The target is a Dabb family protein from the Terrabacteria group. Its binding site combined a strand whose backbone was available for pairing with parts of two helices and their adjoining loops.

Target sequence: MIRHVSIFTLKDGADLRQITRHLDEVRDRVPGPMMSSYGADLGLRVGNGGFATCFDFADEAAYRAWDTHPEHERIRREKIQPLLAGVQRCQFRVG

Starting nanobody (VHH): QVQLVESGGGVVQPGRSLRLSCAASGFTDDFYLNGWYRQAPGKQRELVARITSGEGTTNYADSVKGRFTISRDNSKNTMYLQMNSLKPEDTAVYYCAALEQLRHSVWKYHWGQGTQVTVSS

Co-folded model of the target and the binder:
Amino acid sequence: MIRHVSIFTLKDGADLRQITRHLDEVRDRVPGPMMSSYGADLGLRVGNGGFATCFDFADEAAYRAWDTHPEHERIRREKIQPLLAGVQRCQFRVG
Amino acid sequence: QVQLVESGGGVVQPGRSLRLSCAASGFTDDFYLNGWYRQAPGKQRELVARITSGEGTTNYADSVKGRFTISRDNSKNTMYLQMNSLKPEDTAVYYCAALEQLRHSVWKYHWGQGTQVTVSS
Repeated sequence: MIRHVSIFTLKDGADLRQITRHLDEVRDRVPGPMMSSYGADLGLRVGNGGFATCFDFADEAAYRAWDTHPEHERIRREKIQPLLAGVQRCQFRVG
Repeated sequence: QVQLVESGGGVVQPGRSLRLSCAASGFTDDFYLNGWYRQAPGKQRELVARITSGEGTTNYADSVKGRFTISRDNSKNTMYLQMNSLKPEDTAVYYCAALEQLRHSVWKYHWGQGTQVTVSS
């Protein structure tokens, strides 16, 4: 299993509800994941990112199909990226 | 034991209709039958039709709008796809999908085994 994690750095004034709605659309429209979870940072430590995502995949092929899916690319480019100042990504093996 | 079982696939001529069913079992009351997806040979799995929990708002892929209708019977934990005016391009394995909310902001995806739809003359 592969866990894909992202941490978003948000633009000033970015609406967390908007980001959440766009991720709900990815969750609902783009096949591939076994599990998904995402949400706003809790502010428990100074220097945290603003929003995190977690998506689990059976293997690398499932991740790549999901990552390159045309609907995913459209939502990412048109709806999510305009709200972000930056993104850090990590994929690691689980289990 | 969570299970999704698709039925209703088959071989039909262009212009005919099929109705797919997805029966769900082993879920808690907080699961959501999400929609129908399809995968043609050599292509990625794509959304066909989706229905939200709650209000039951529907969305369709452009290629099936006006021909396919998604519906859900919550009393039977069953989701349906009525497919009218079938075309050869609709040939694919059709999968139903469910999202299970395990807790706030955590969802688990469930997929059926798929049912083959073949549209050929």

Numbering runs sequentially along each chain and follows no antibody scheme. All structures and binding effects here were computed, not measured.

At the start, the binder's CDR3 ran along the target strand from Met34 to Ser37 and covered target Arg27. CDR1 and CDR2 met target Asp28, while framework residues gathered around target Pro31. Each round modified the best design so far, which I'll call the parent.

The first replacement was R50Y in CDR2, where the arginine lay against target Asp28 and formed a salt bridge with it. The verdict was a probable improvement in predicted binding, and R50Y was kept. Tyr50 still rested on that aspartate, though the salt bridge and a hydrogen bond from binder Asn34 were gone. A broad ring may have suited this surface better than a flexible cation.

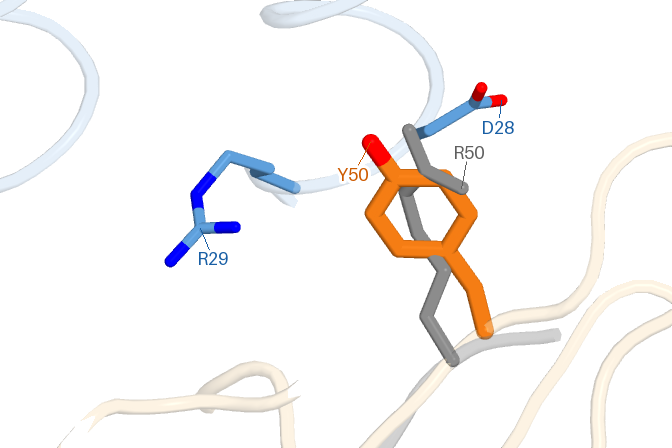
R50Y beside target Asp28 and Arg29, with the old side chain gray, the new one orange and target residues blue. Each close-up shows one of several predicted models, with close polar atoms joined by dashes; only those that persist from model to model count as bonds in the text.

Next came Y109R in CDR3. The tyrosine touched target Arg27 and Pro33 through Ser36, making several hydrogen bonds. With Y109R in place, predicted binding stayed about level, so the parent stood. Arg109 lost the packing but kept bonds to the backbones of target Arg27 and Met34, suggesting that the ring was dispensable.

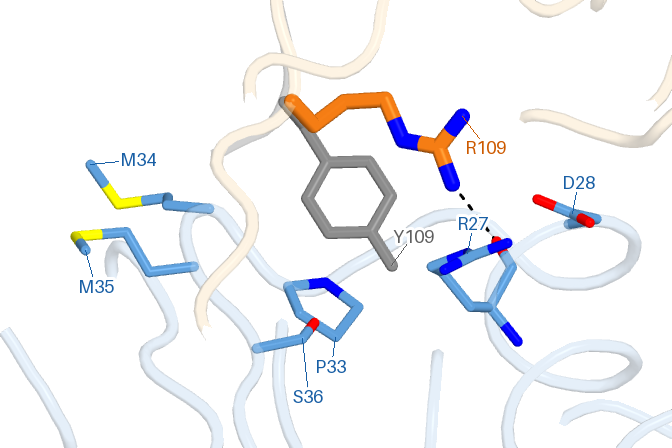
Y109R with target Arg27, Asp28 and Pro33 through Ser36.

Round three, L102G, removed a CDR3 side chain that only grazed target Met35. It greatly weakened modelled binding and was dropped. The variant could not be placed reliably on the target. So small a contact hardly explains that, but glycine may have made the loop too flexible.

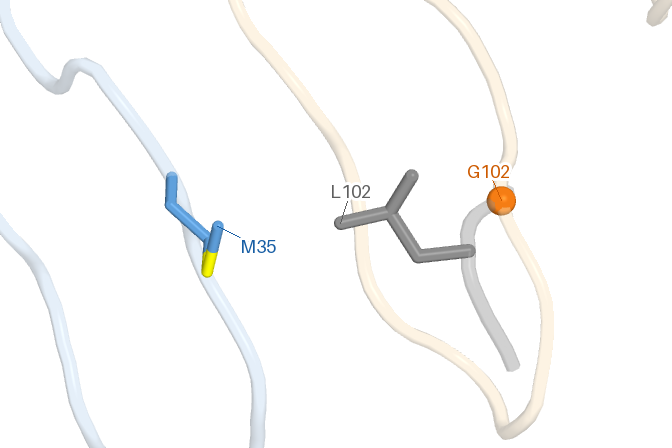
L102G beside target Met35.

Y50K exchanged the ring resting on target Asp28 for a lysine. This mutant was expected to bind far less avidly than the parent, which was retained. Lys50 did form a salt bridge with that aspartate, and binder Asn59 gained a hydrogen bond to target Arg29. Charge pairing apparently could not substitute for the tyrosine's shape.

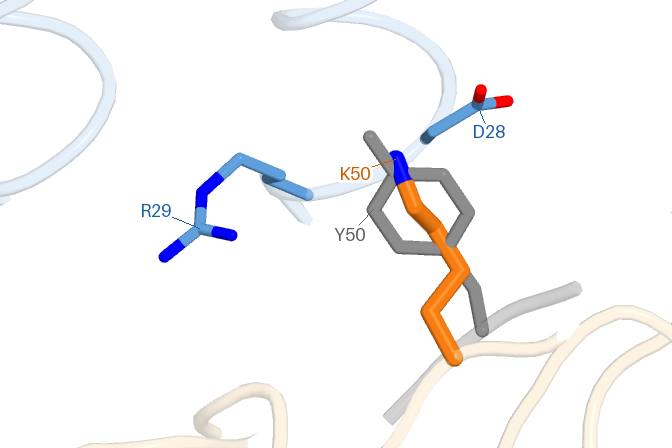
Y50K near target Asp28 and Arg29.

Round five combined S105N and Y109V. The serine's backbone bonded to target Ser37, while the tyrosine spanned target Arg27 and the strand. Under this pair, computed affinity moved upward, and both were carried forward. Asn105 preserved its backbone bond, and Val109 kept only the packing and backbone pairing with target Met34. Valine's preference for strands may have helped, but neither replacement was tested alone.

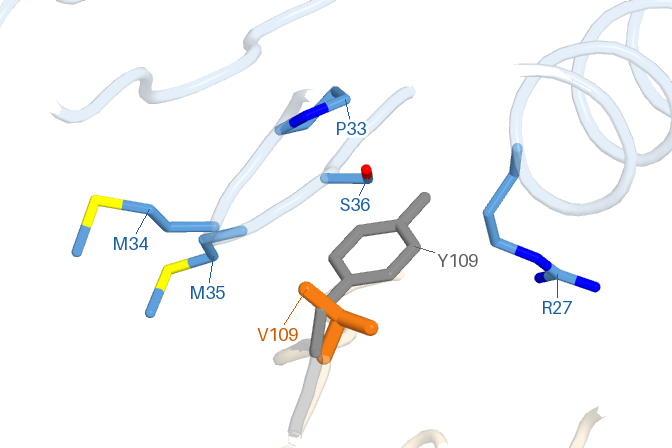
Y109V with target Arg27 and Pro33 through Ser36.

V109N then put a small amide where valine had lain against target Met34. The binder bearing it was predicted to engage much less tightly than the parent, so valine stayed. Asn109 kept the backbone pairing and even added a hydrogen bond to the backbone of target Pro33. Perhaps that bond did not repay the cost of stripping water from a short polar side chain.

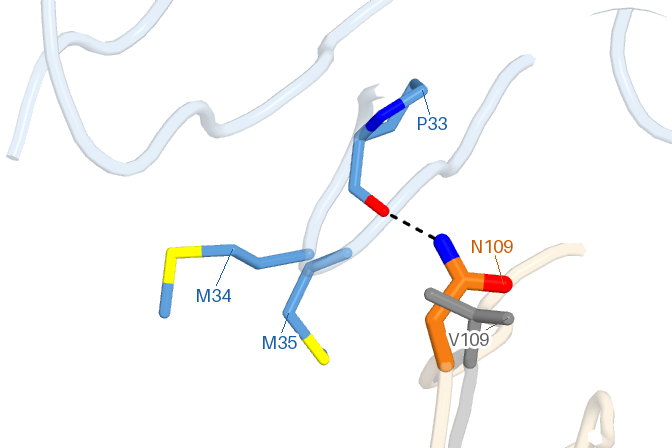
V109N beside target Pro33, Met34 and Met35.

Round seven tried Y32D in CDR1, where the tyrosine just brushed target Arg27. For predicted binding it was a probable wash, and it was not kept. Asp32 found no lasting contact, so a negative charge near that arginine seemed to offer little.

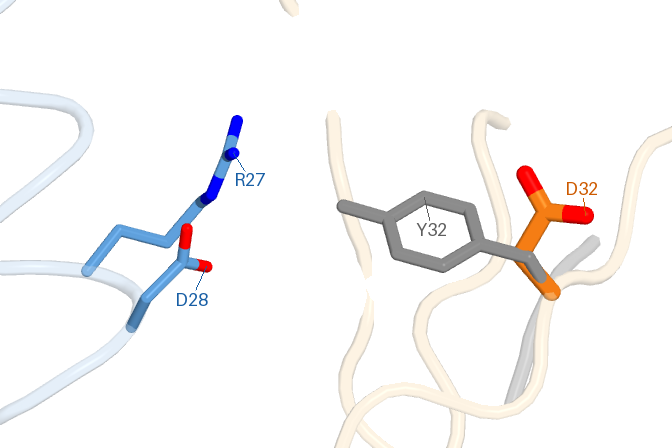
Y32D near target Arg27 and Asp28.

Y32F removed only the hydroxyl from the same lightly touching tyrosine. With it in place, modelled binding held roughly steady, and the parent was unchanged. Phe32 made no stable contact either, consistent with a peripheral position. Binder Gln44 and Arg45 let go of target His69 at no evident cost.

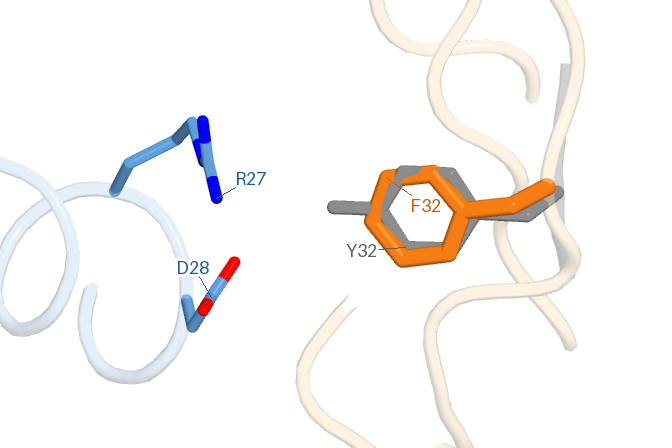
Y32F near target Arg27 and Asp28.

Round nine paired Y50M with N105Q. In this parent the tyrosine lay against target Asp28 and Arg29, and the asparagine's backbone bonded to target Ser37. The pair sharply weakened predicted binding and was discarded. No dependable bound arrangement emerged. Losing the ring is a plausible cause, although the glutamine could also have contributed.

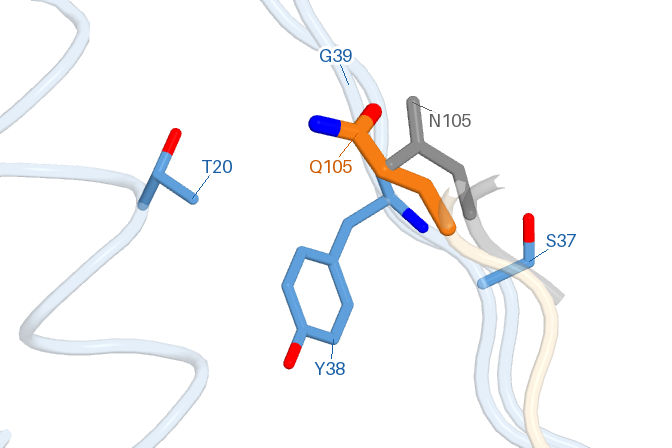
N105Q with target Thr20, Ser37, Tyr38 and Gly39.

L102M replaced the leucine at the fringe of target Met35. The mutant was expected to bind about as well as the parent, and leucine remained. Met102 made the same glancing contact. Taken with the glycine result, this suggested that having a substantial side chain mattered more than its exact shape.

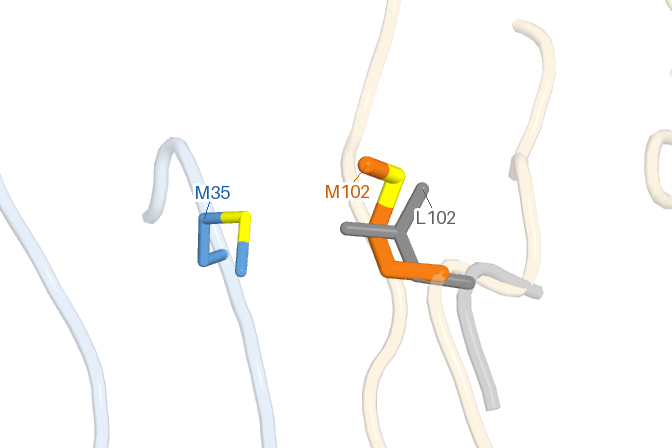
L102M beside target Met35.

N34T and W107R came together. Binder Asn34 hydrogen-bonded to target Asp28, while the tryptophan lay on target Arg27 and paired backbones with target Ser36. Under these replacements, computed affinity moved downward, and neither was kept. Thr34 had no steady contact, and Arg107 retained the pairing but brought a positive charge close to target Arg27. Repulsion is a reasonable suspect, though it was not isolated.

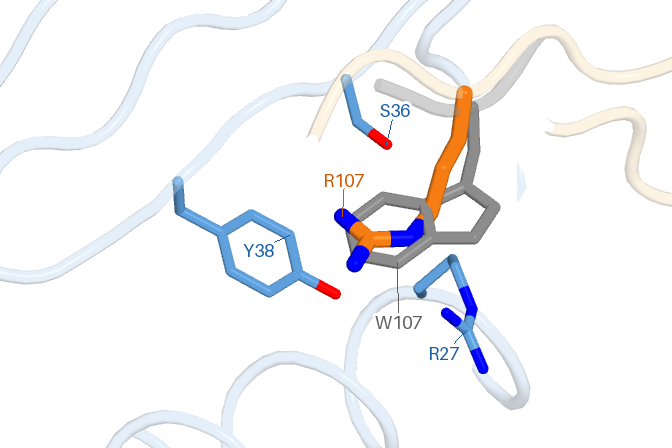
W107R with target Arg27, Ser36 and Tyr38.

Round twelve, V106L, enlarged a CDR3 residue resting on target Met35. In the model, this binder engaged about as tightly as the parent, which stayed. Leu106 held the same contact, so either aliphatic side chain seemed adequate. Added contacts from binder Asn105 to target Tyr38 and binder Lys108 to target Met35 brought no clear benefit.

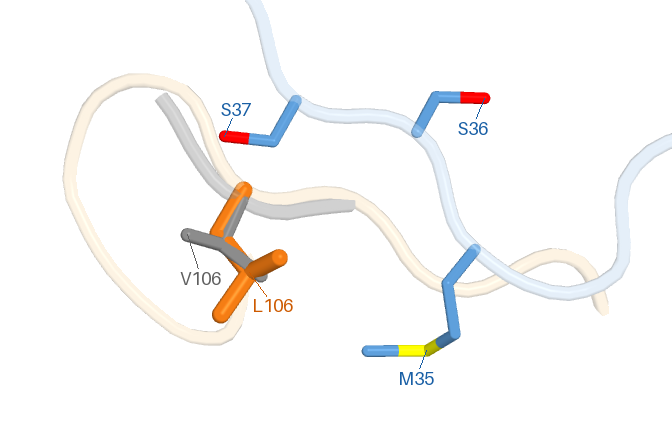
V106L along target Met35, Ser36 and Ser37.

W107L changed only the tryptophan covering target Arg27. The prediction was a probable impairment of binding, so tryptophan was retained. Leu107 still touched the arginine and paired with target Ser36, while framework contacts with target His69 lapsed. An indole can stack against arginine in a cation-pi interaction, which leucine cannot do, and that may explain the difference.

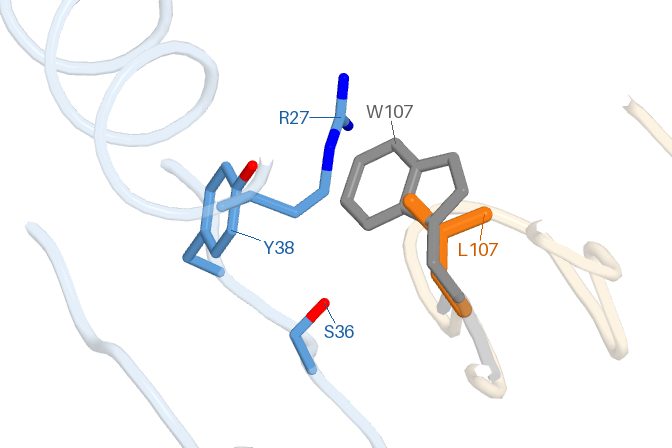
W107L with target Arg27, Ser36 and Tyr38.

Round fourteen joined Y32T, at the tyrosine skimming target Arg27, with V109W, at the valine on target Met34. With both in place, predicted binding rose, and this became the parent. Thr32 had no stable contact, whereas Trp109 kept the backbone pairing and spread over target Arg27, Pro33 and Met34. Binder Asn105 and Trp107 also gained strand contacts. The tolerance of position 32 points toward the new indole as the cause, without proving it.

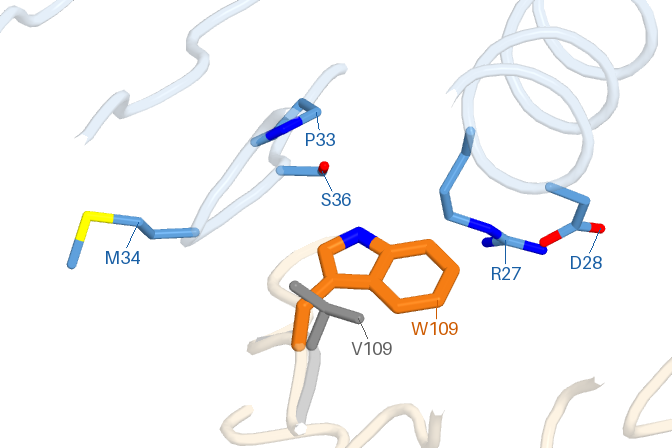
V109W with target Arg27, Asp28, Pro33, Met34 and Ser36.

Y50I and V106N followed, replacing the ring on target Asp28 and a valine that by then only skirted the strand. Together they severely weakened computed binding and were set aside. Ile50 still touched the aspartate, Asn106 met target Ser37, and binder Asn105 rearranged its hydrogen bonds to the strand. Either the missing ring or that rearrangement could have been responsible.

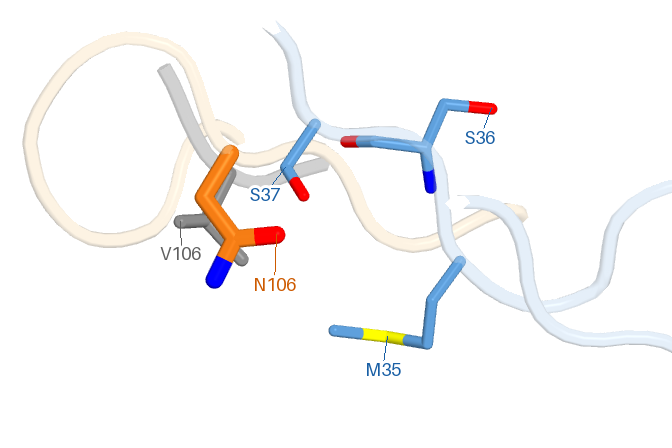
V106N along target Met35, Ser36 and Ser37.

Round sixteen combined T32D with W107F. The threonine had no regular partner, while the tryptophan contacted target Arg27, Ser36 and Tyr38. The mutant was expected to bind less avidly than the parent and was not adopted. Asp32 remained unengaged, and Phe107 kept its backbone pairing but packed only against the arginine. The smaller ring probably covered too little, although an effect of the aspartate cannot be excluded.

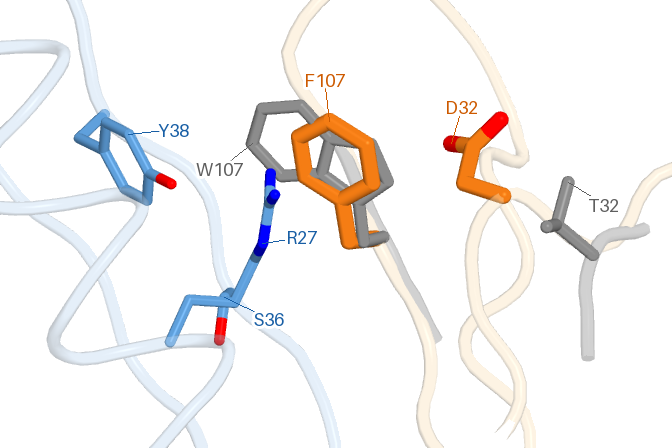
W107F and T32D with target Arg27, Ser36 and Tyr38.

Y50Q and W109M exchanged two aromatics, one on target Asp28 and the other across target Arg27, Pro33 and Met34. Under this pair, modelled affinity dropped steeply, and the parent stood. Gln50 hydrogen-bonded to the aspartate, but Met109 scarcely reached the target and lost its backbone pairing with target Met34. Both patches may have suffered, and their shares cannot be separated.

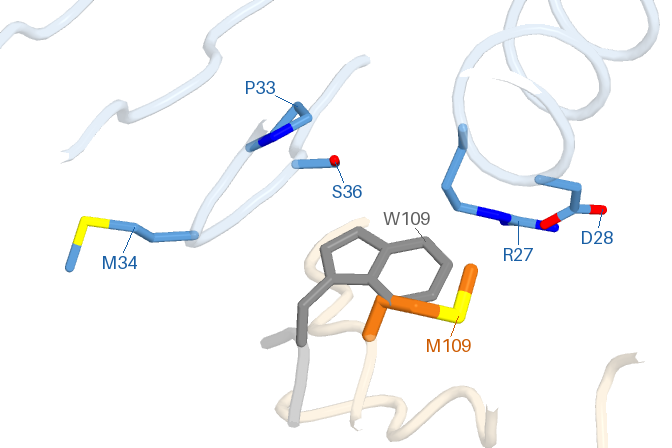
W109M with target Arg27, Asp28, Pro33, Met34 and Ser36.

N34L replaced a CDR1 asparagine that, in this parent, made only faint contact with target Asp28. The binder bearing it was predicted to engage more tightly than the parent, and N34L was carried forward. Leu34 had no steady target contact, so the interface does not explain the gain. Better packing within the nanobody is one possibility.

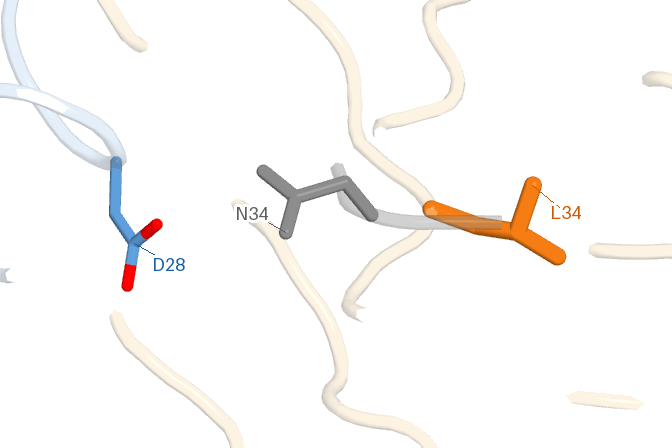
N34L near target Asp28.

Round nineteen paired Y50F with L102P, at residues lying against target Asp28 and Met35, respectively. The result was a large impairment in predicted binding, and both were rejected. No trustworthy placement was found. Proline may have distorted CDR3, or the tyrosine hydroxyl may have mattered.

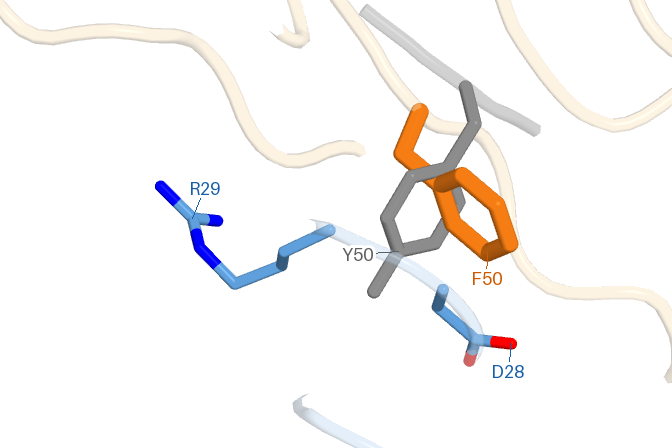
Y50F, laid onto the parent's pose, beside target Asp28 and Arg29.

The best design was therefore the one from round eighteen, carrying Y32T, N34L, R50Y, S105N and Y109W relative to the start. It was predicted to bind far better than the starting nanobody, and its interface was modelled with confidence.

Final sequence: QVQLVESGGGVVQPGRSLRLSCAASGFTDDFTLLGWYRQAPGKQRELVAYITSGEGTTNYADSVKGRFTISRDNSKNTMYLQMNSLKPEDTAVYYCAALEQLRHNVWKWHWGQGTQVTVSS

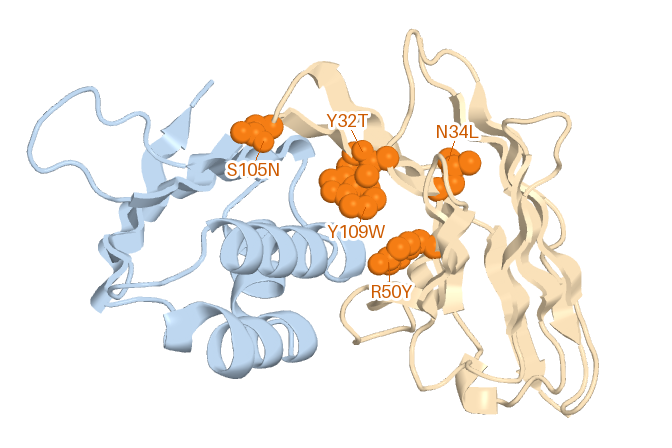
The final complex, with the target pale blue, the binder pale orange and side chains that differ from the start as orange spheres.

Overall, the predictions favored a CDR3 that follows the target strand, with backbone hydrogen bonds from binder positions 105, 107 and 109 to target Ser37, Ser36 and Met34. They preferred tryptophan at 107, covering target Arg27 and Tyr38, and tyrosine at 50, against target Asp28. Valine and tryptophan at 109 both appeared in improved designs. Only the backbone bond persisted there in the final model, so preserving that pairing may matter more than any particular packing.

Elsewhere on the binder, the predictions favored leucine over asparagine at 34, accepted leucine or methionine at 102 and valine or leucine at 106, and were largely indifferent to the single replacements at 32. Framework Tyr37, Arg45 and Trp111 surrounded target Pro31 in both the starting and final designs, but were never varied.

The predictions argued against a positive charge at binder position 50, glycine at 102, leucine at 107 and asparagine at 109. On the weaker evidence of paired replacements, they also discouraged the other substitutes tried for Tyr50, proline at 102, arginine or phenylalanine at 107 and methionine at 109. Aromatic coverage and intact strand pairing were better guides to predicted affinity than an added salt bridge or side-chain hydrogen bond.